The target is a bacterial BFN domain-containing protein, and the sequence here may cover just one domain of it.

Target sequence: MRDMFISDIWSIVKIRHGNAVLLKPRDMDIVIPIFIGTLEMQSILLAREGMSLPRPMTHDLFLNMLNHVNLSIKRVEVFELKDDTFYARLIITGGEYTNEKPLIMDSRPSDAFAVAVRKKCPIFTASPVIEQAGIPIDFFMDTFEEDADDKNKSLLEQLEQAVAEEEYEQAAEIRDLIRKLEDDADAPDTSLQD

Our binder is a nanobody, which starts as: EVQLAESGGGLVEPGGSLRLSCAASGRTSGILQMGWGRQAPGKQRELVATIASDGRIKYVDSVKGRFTISRDNAKNTVYLQMNSLKPEDTAVYYCNAVWESEKGQLRNSWGQGTQVTVSS

Predicted starting complex, target first:
């Protein structure tokens, strides 16, 4: 129960009880659904799309502070599921913190994901979490089929569609704020997701 | 917190039928879906059929038209009626439940399995 498995954010989906990050260990046909709040979901989605805002979000501010003091996040780990709560941690190096003696900070998984996407650092999942919460991808997709176009459609596509059609207030405020405060910025390329 | 007990497996000739049952106990109010997976020797476990709490049913293509999943909500029991059985249906059949914990986490439970053997 000591092994760590490199993992990806496979998708972010809306299911009947809220928004979930589907965390997928790379070589396994399982997903670990981790429910997150709406603001944290938006923070992760904005970062995956490479969208910048005129003012830093909390996760941007945190990373800016680390950079100013010459610290960097090397990886994040989802390491424990205890009493139905997922635990994550940030592994930070820089200054006197080395790979052998890093700074280890407790984090909610949602915050760890938000910073990991921004830093493009690896996400790891511990074997006990996989054993306790891993659901085969086929079973998950059959259980939680949203009324979206297909099972591969992400909340990102839904967010973009809502911006185009209905939820103009949030998205328009972000886009108007960007335009009014700085350059006429179109939505950034999504190459940062790679 | 959801426990599953399967029954109904056995030996049957090709073209025959079997009916599997799976009773759920424990935190049954949190169950969102029940279903069946199967695992043949030397192969990975594969999905067979699911029935969601809202009644939506899905089958893997290889069993469509031959297998029928159903549910008795009052007993928290699902059934798999298997008709026109083929030798390639030989496997251990496992009941599955996807359920929600009190803190809103999604969890997965498997039964211990029941052997189905289709052989002449």
């Amino acid at each position: 129960m000591r092994d760590m498995f490199i993992s990806d954010i496979w998708s972010i989906v809306k299911i009947r009880h809220g928004n979930a990050v589907l965390l997928k260990p790379r070589d396994m046909d399982i997903v670990i659904p981790i429910f997150i709040g709406t603001l944290e979901m938006q923070s992760i989605l904005l970062a995956r799309e490479g969208m910048s805002l005129p003012r830093p979000m909390t996760h941007d501010l945190f990373l800016n502070m680390l950079n100013h003091v010459n610290l960097s996040i090397k990886r994040v780990e989802v390491f424990e599921l205890k009493d139905d709560t997922f635990y994550a941690r940030l592994i930070i190096t820089g200054g006197e913190y080395t790979n052998e003696k890093p700074l280890i900070m407790d984090s909610r998984p949602s915050d760890a994901f938000a910073v990991a996407v921004r830093k493009k650092c690896p996400i790891f999942t511990a074997s006990p979490v996989i054993e306790q919460a891993g659901i085969p991808i086929d079973f998950f997709m059959d259980t939680f089929e949203e009324d979206a176009d297909d099972k591969n459609k992400s909340l990102l596509e839904q967010l973009e569609q809502a911006v185009a059609e209905e939820e103009y207030e949030q998205a328009a405020e972000i886009r108007d704020l960007i335009r009014k405060l700085e350059d006429d910025a179109d939505a950034p390329d999504t190459s940062l997701q790679d | 917190e959801v426990q599953l007990a399967e029954s109904g497996g056995g030996l049957v000739e090709p073209g025959g039928s079997l009916r599997l049952s799976c009773a759920a106990s424990g935190r049954t109010s949190g169950i969102l879906q029940m279903g069946w997976g199967r695992q043949a020797p030397g192969k990975q476990r594969e999905l067979v059929a699911t029935i969601a709490s809202d009644g939506r049913i899905k089958y893997v293509d290889s069993v469509k038209g031959r297998f029928t999943i159903s549910r008795d909500n009052a007993k928290n029991t699902v059934y798999l009626q298997m008709n026109s059985l083929k030798p390639e249906d030989t496997a251990v059949y496992y009941c599955n439940a996807v359920w929600e914990s009190e803190k809103g986490q999604l969890r997965n439970s498997w039964g211990q399995g029941t052997q189905v053997t289709v052989s002449s």

The site spans helices, strands and loops. It offers hydrophobic target residues such as F35, I135, F139 and F144, along with polar H17 and T143 and acidic D84, D142 and E145. Numbering runs sequentially along each chain, with no antibody scheme.

Every structure and every effect on binding that we discuss is computed rather than measured. Each variant is built on the running best and compared with it.

## N96S

We begin in CDR3 with N96S, which leaves computed binding about the same. Asparagine and the smaller serine both rest against target F139, so the amide seems dispensable. The starting design remains the running best.

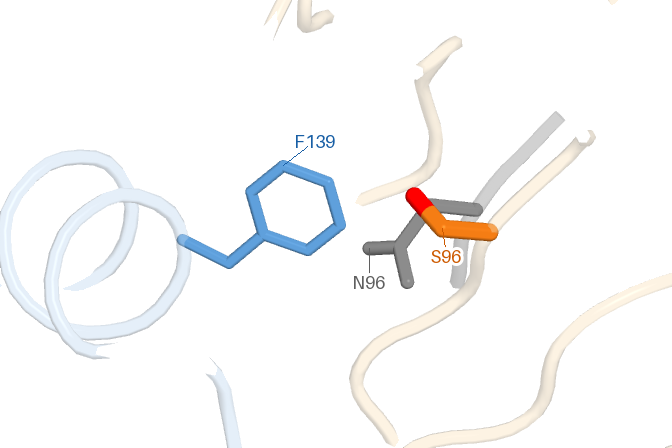
N96S beside target F139, with the old side chain in gray, the new one in orange and the target in blue. Dashes in these pictures mark polar contacts in a single prediction; the discussion ignores those that don't recur across predictions.

## L106R

L106R, also in CDR3, is predicted to destabilize the complex severely. The leucine nestles among target P33, F35, F140 and F144, whereas the arginine variant cannot be placed reliably. Burying a charge in such an oily patch is the likely problem.

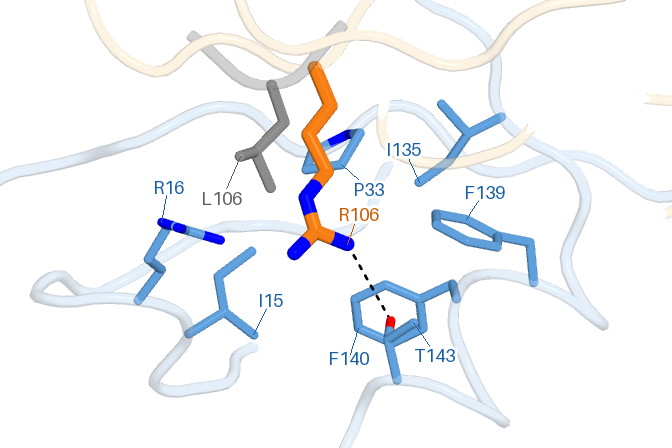
L106R with nearby target residues including P33, I135 and F140.

## S53K and G104N

Pairing S53K in CDR2 with G104N in CDR3 makes little difference to predicted binding. Neither residue at 53 keeps contact with the target. At 104, glycine grazes target F35 while asparagine leans on target H17, and binder R107 gains a hydrogen bond to target Q132. New contacts need not mean a better design, and we keep neither edit.

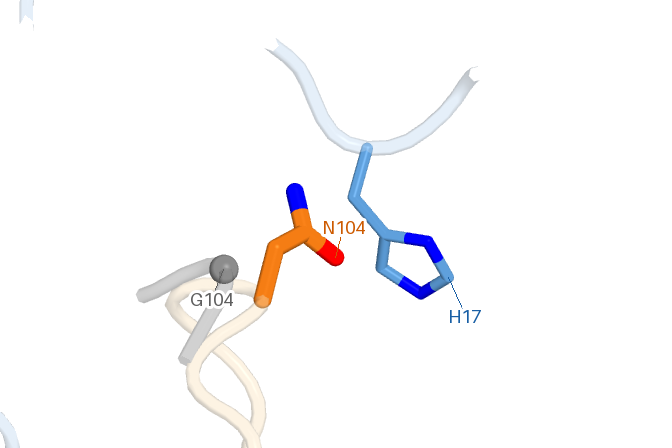
G104N next to target H17.

## V98W

With V98W in CDR3, computed binding goes down sharply. Valine only just reaches target T143, and with tryptophan no dependable binding arrangement emerges. The double ring is probably too bulky for the space.

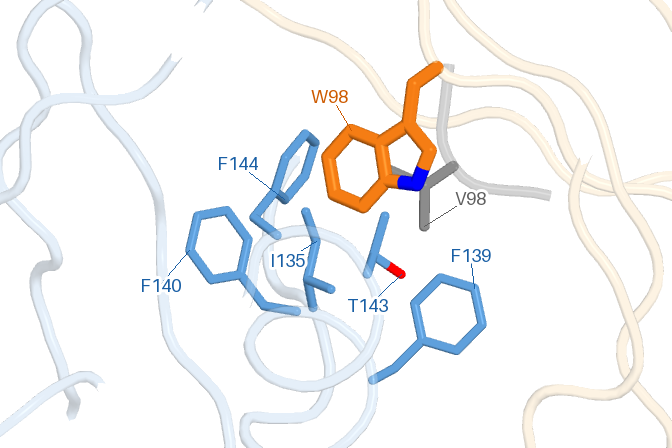
V98W amid target I135, F139, F140, T143 and F144.

## L32I

The CDR1 edit L32I probably diminishes predicted binding. Leucine brushes target H17 and F144, and isoleucine brushes only F144. Such faint contacts do not offer a firm explanation, and the leucine stays.

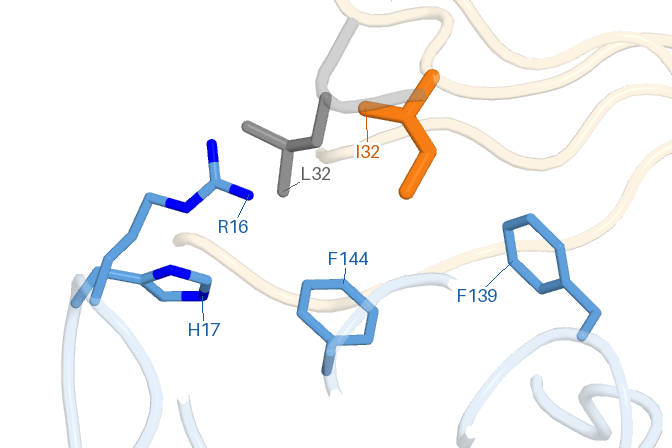
L32I with target R16, H17, F139 and F144.

## R56G and S101L

Together, R56G in CDR2 and S101L in CDR3 are predicted to destabilize the complex. Position 56 loses a light touch on target T143, and at 101 a hydrogen bond to target D84 becomes simple packing, a poor match for a carboxylate.

The nanobody also shifts: its L32 gains target F139, while its CDR3 loses contacts with target H17, D83 and F86. We cannot separate the effects of the two edits.

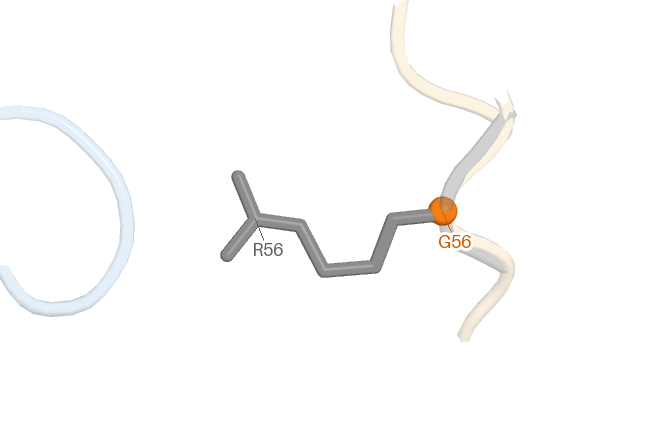
R56G, with the old binder overlaid on the new pose.

## N96S and Q105G

Combining N96S and Q105G in CDR3 is predicted to boost binding. Position 96 still meets target F139, while 105 gives up packing against target F86 and merely skims target D84. Nearby, binder K103 gains a backbone hydrogen bond to D84, and binder R107 and N108 settle against target A133 and P136, respectively.

Since N96S alone is neutral, the glycine probably makes the difference, perhaps by letting the loop bend into a closer fit. Both edits enter the running best.

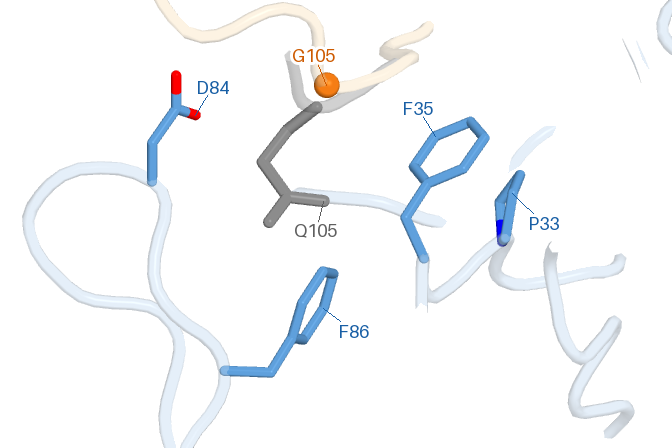
Q105G with target P33, F35, D84 and F86.

## R56E and E100L

R56E in CDR2 plus E100L in CDR3 sends computed binding steeply down. In the running best, R56 hydrogen-bonds to the backbone of target D142, and binder E100 lies against target H17 and hydrogen-bonds to it. The variant has no trustworthy placement. Glutamate at 56 may be repelled by the target's acids, and a leucine side chain cannot hydrogen-bond, so either edit could be responsible.

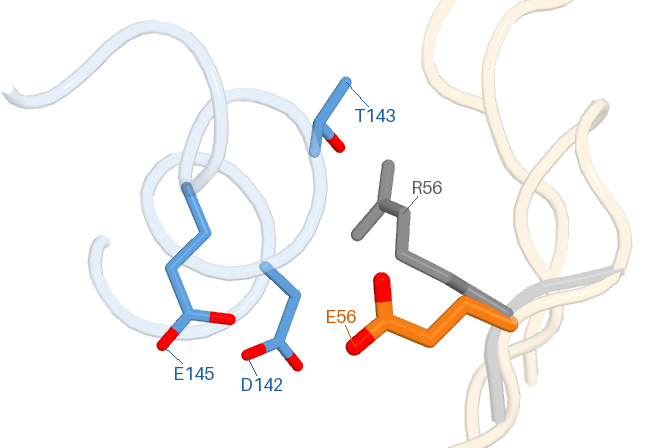
R56E near target D142, T143 and E145.

## T50P

T50P, in CDR2, is predicted to diminish binding. Both residues only graze target D142, and the changes appear elsewhere. Binder Q33 and V98 gain packing with target F139, and binder L106 with target F140. However, binder L32 and L106 lose target F144, and Q33 loses its hydrogen bond to the backbone of target T143. Proline's rigid backbone may distort the binding surface.

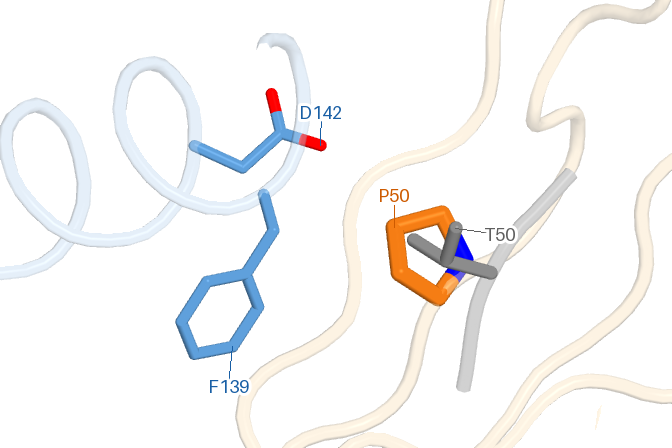
T50P beside target F139 and D142.

## V98I and W99S

The neighboring CDR3 edits V98I and W99S are predicted to destabilize the complex greatly. Isoleucine turns valine's marginal contacts with target I135, F139 and T143 into real packing and adds target F144, while neither residue at 99 steadily engages the target. The contacts therefore do not explain the drop. The tryptophan may support the loop, or isoleucine's shape may fit poorly.

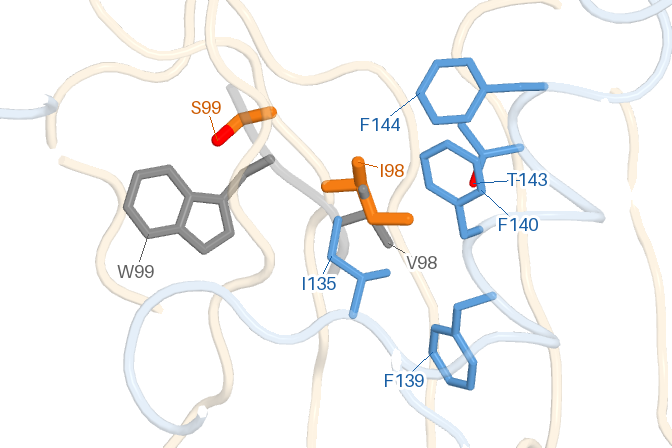
V98I and W99S with target residues including I135, F139 and F144.

## V98L

With V98L on its own, computed binding goes up. Leucine sits snugly against target I135, F139 and T143, which valine hardly reaches. Binder Q33 and N108 also gain contact with F139, though framework W110 loses it and binder L32 loses target F144. Leucine seems to supply extra reach without tryptophan's bulk, and we carry it forward.

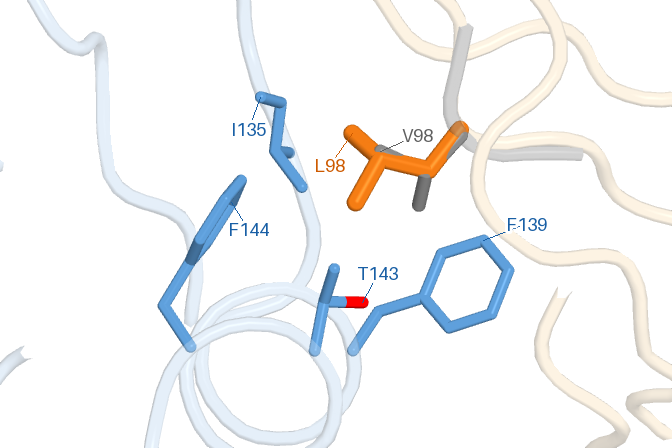
V98L among target I135, F139, T143 and F144.

## T50S and R107K

T50S in CDR2 with R107K in CDR3 is predicted to diminish binding. Serine keeps threonine's contact with target F139 and adds a hydrogen bond to target D142. Lysine preserves the salt bridge to target D84 but loses arginine's packing against target L81 and A133, and binder K103 loses its backbone hydrogen bond to D84. Charge alone may not suffice at 107, although this pair cannot establish that.

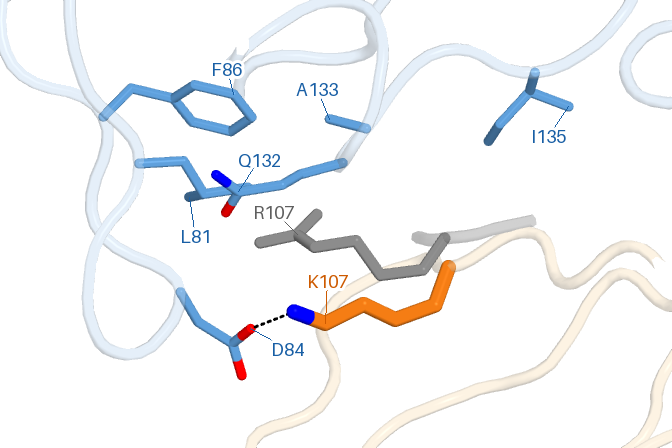
R107K with target residues including L81, D84 and A133.

## L98M

Back in CDR3, L98M leaves the predicted stability of the complex essentially unchanged. Methionine covers target I135, F139 and T143 as leucine does, and extends to target F144. Both are medium-sized hydrophobic residues with no branch next to the backbone, which may be why they are interchangeable. We stay with leucine.

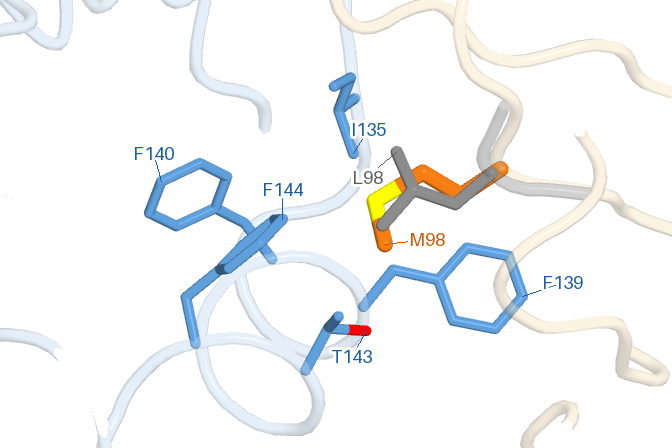
L98M amid target I135, F139, F140, T143 and F144.

## L98I and R107I

When CDR3 takes both L98I and R107I, computed binding goes far down. The variant finds no convincing position on the target. Isoleucine at 107 cannot replace the salt bridge to target D84, and at 98 it may disturb the fit against target I135, F139 and T143. Isoleucine at 98 has now appeared in two large drops, but each time with another edit, so its own effect is uncertain.

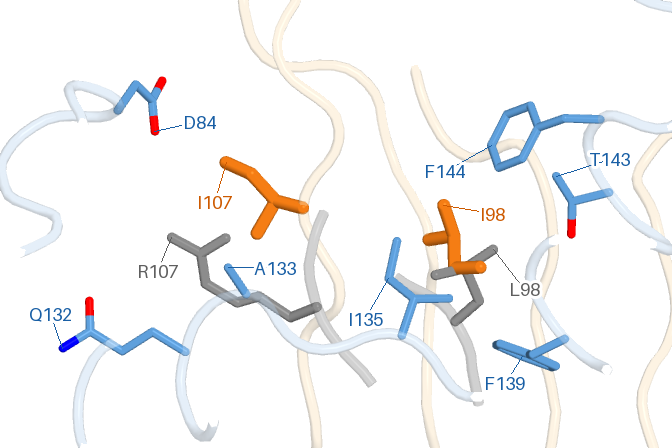
L98I and R107I with target residues including D84, A133, I135 and F139.

## Q33A

Q33A, in CDR1, is predicted to stabilize the complex. Alanine retains glutamine's packing against target F139 and T143 without the hydrogen bond to T143. Binder K58 also loses a salt bridge to target D142, and binder N108 loses contact with F139. These losses do not account for the gain, but perhaps a small side chain is easier to accommodate here. The edit joins the running best.

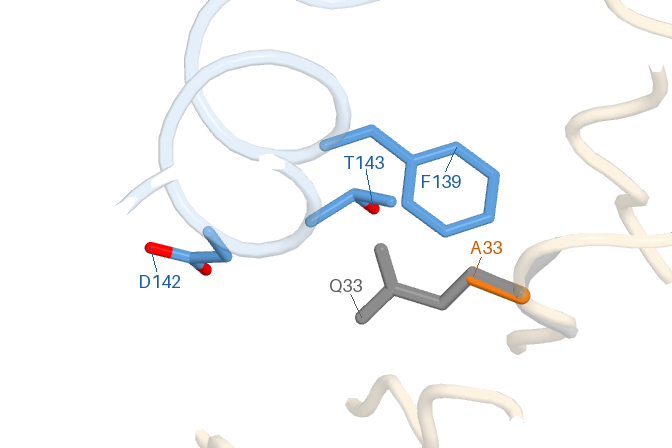
Q33A beside target F139, D142 and T143.

## A97V

Computed binding holds about level with A97V in CDR3. Either residue makes only glancing contact with target F139, which suggests a minor role at the interface. Binder E100 loses its hydrogen bond to target H17 at no evident cost. We keep the alanine.

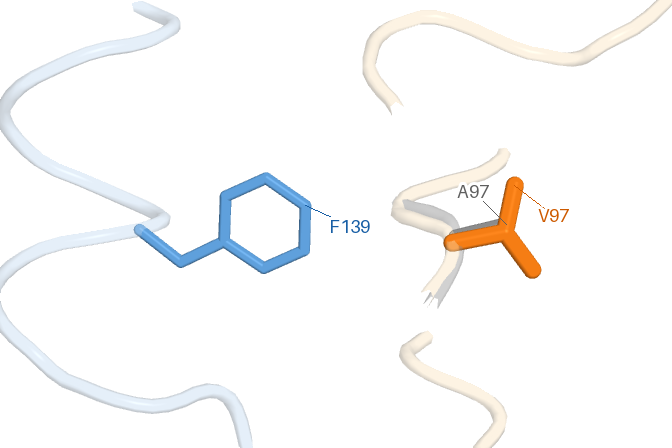
A97V near target F139.

## S96R

The CDR3 edit S96R is predicted to diminish binding drastically. Serine lightly touches target F139, whereas arginine skims target G134 and P136, and binder K58 loses its salt bridge to target E145. A long, charged side chain with no acidic partner seems ill-suited to a spot that accepts asparagine or serine.

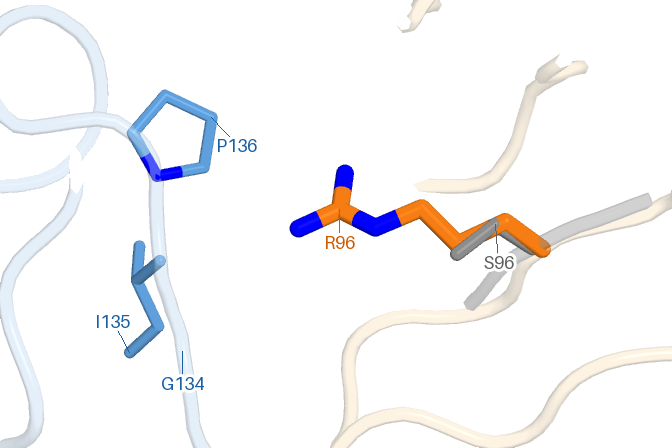
S96R with target G134, I135 and P136, the old binder overlaid on the new pose.

## What this target wants

The overall best design carries Q33A, N96S, V98L and Q105G, and its predicted binding is far better than that of the start.

Final sequence: EVQLAESGGGLVEPGGSLRLSCAASGRTSGILAMGWGRQAPGKQRELVATIASDGRIKYVDSVKGRFTISRDNAKNTVYLQMNSLKPEDTAVYYCSALWESEKGGLRNSWGQGTQVTVSS

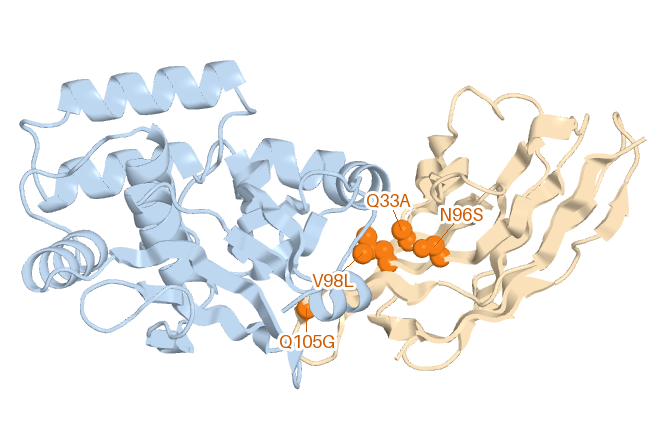
The final complex, with the target in pale blue, the binder in pale orange and the side chains that differ from the start as orange spheres.

The predictions favor a closely fitted hydrophobic center. Binder A33, L47, T50 and L98 gather around target F139, while binder L106 covers target P33, F35 and F144, with binder L32 also meeting F144. The preferred choices are alanine at 33, leucine or methionine at 98, leucine at 106, and glycine at 105 alongside a small polar residue at 96.

Around that center, the favored design keeps its polar partners. Binder S101 and R107 engage target D84, binder K58 pairs with target E145, binder R56 bonds to the backbone of target D142 and T143, and binder E100 meets target H17. Support for these is less direct, since none is edited alone.

The predictions argue against arginine at 96 or 106, tryptophan at 98 and proline at 50, and they suggest caution over isoleucine at 32 or 98 and over replacing binder W99. On this surface, they favor side chains of suitable size and shape over those that simply add contacts.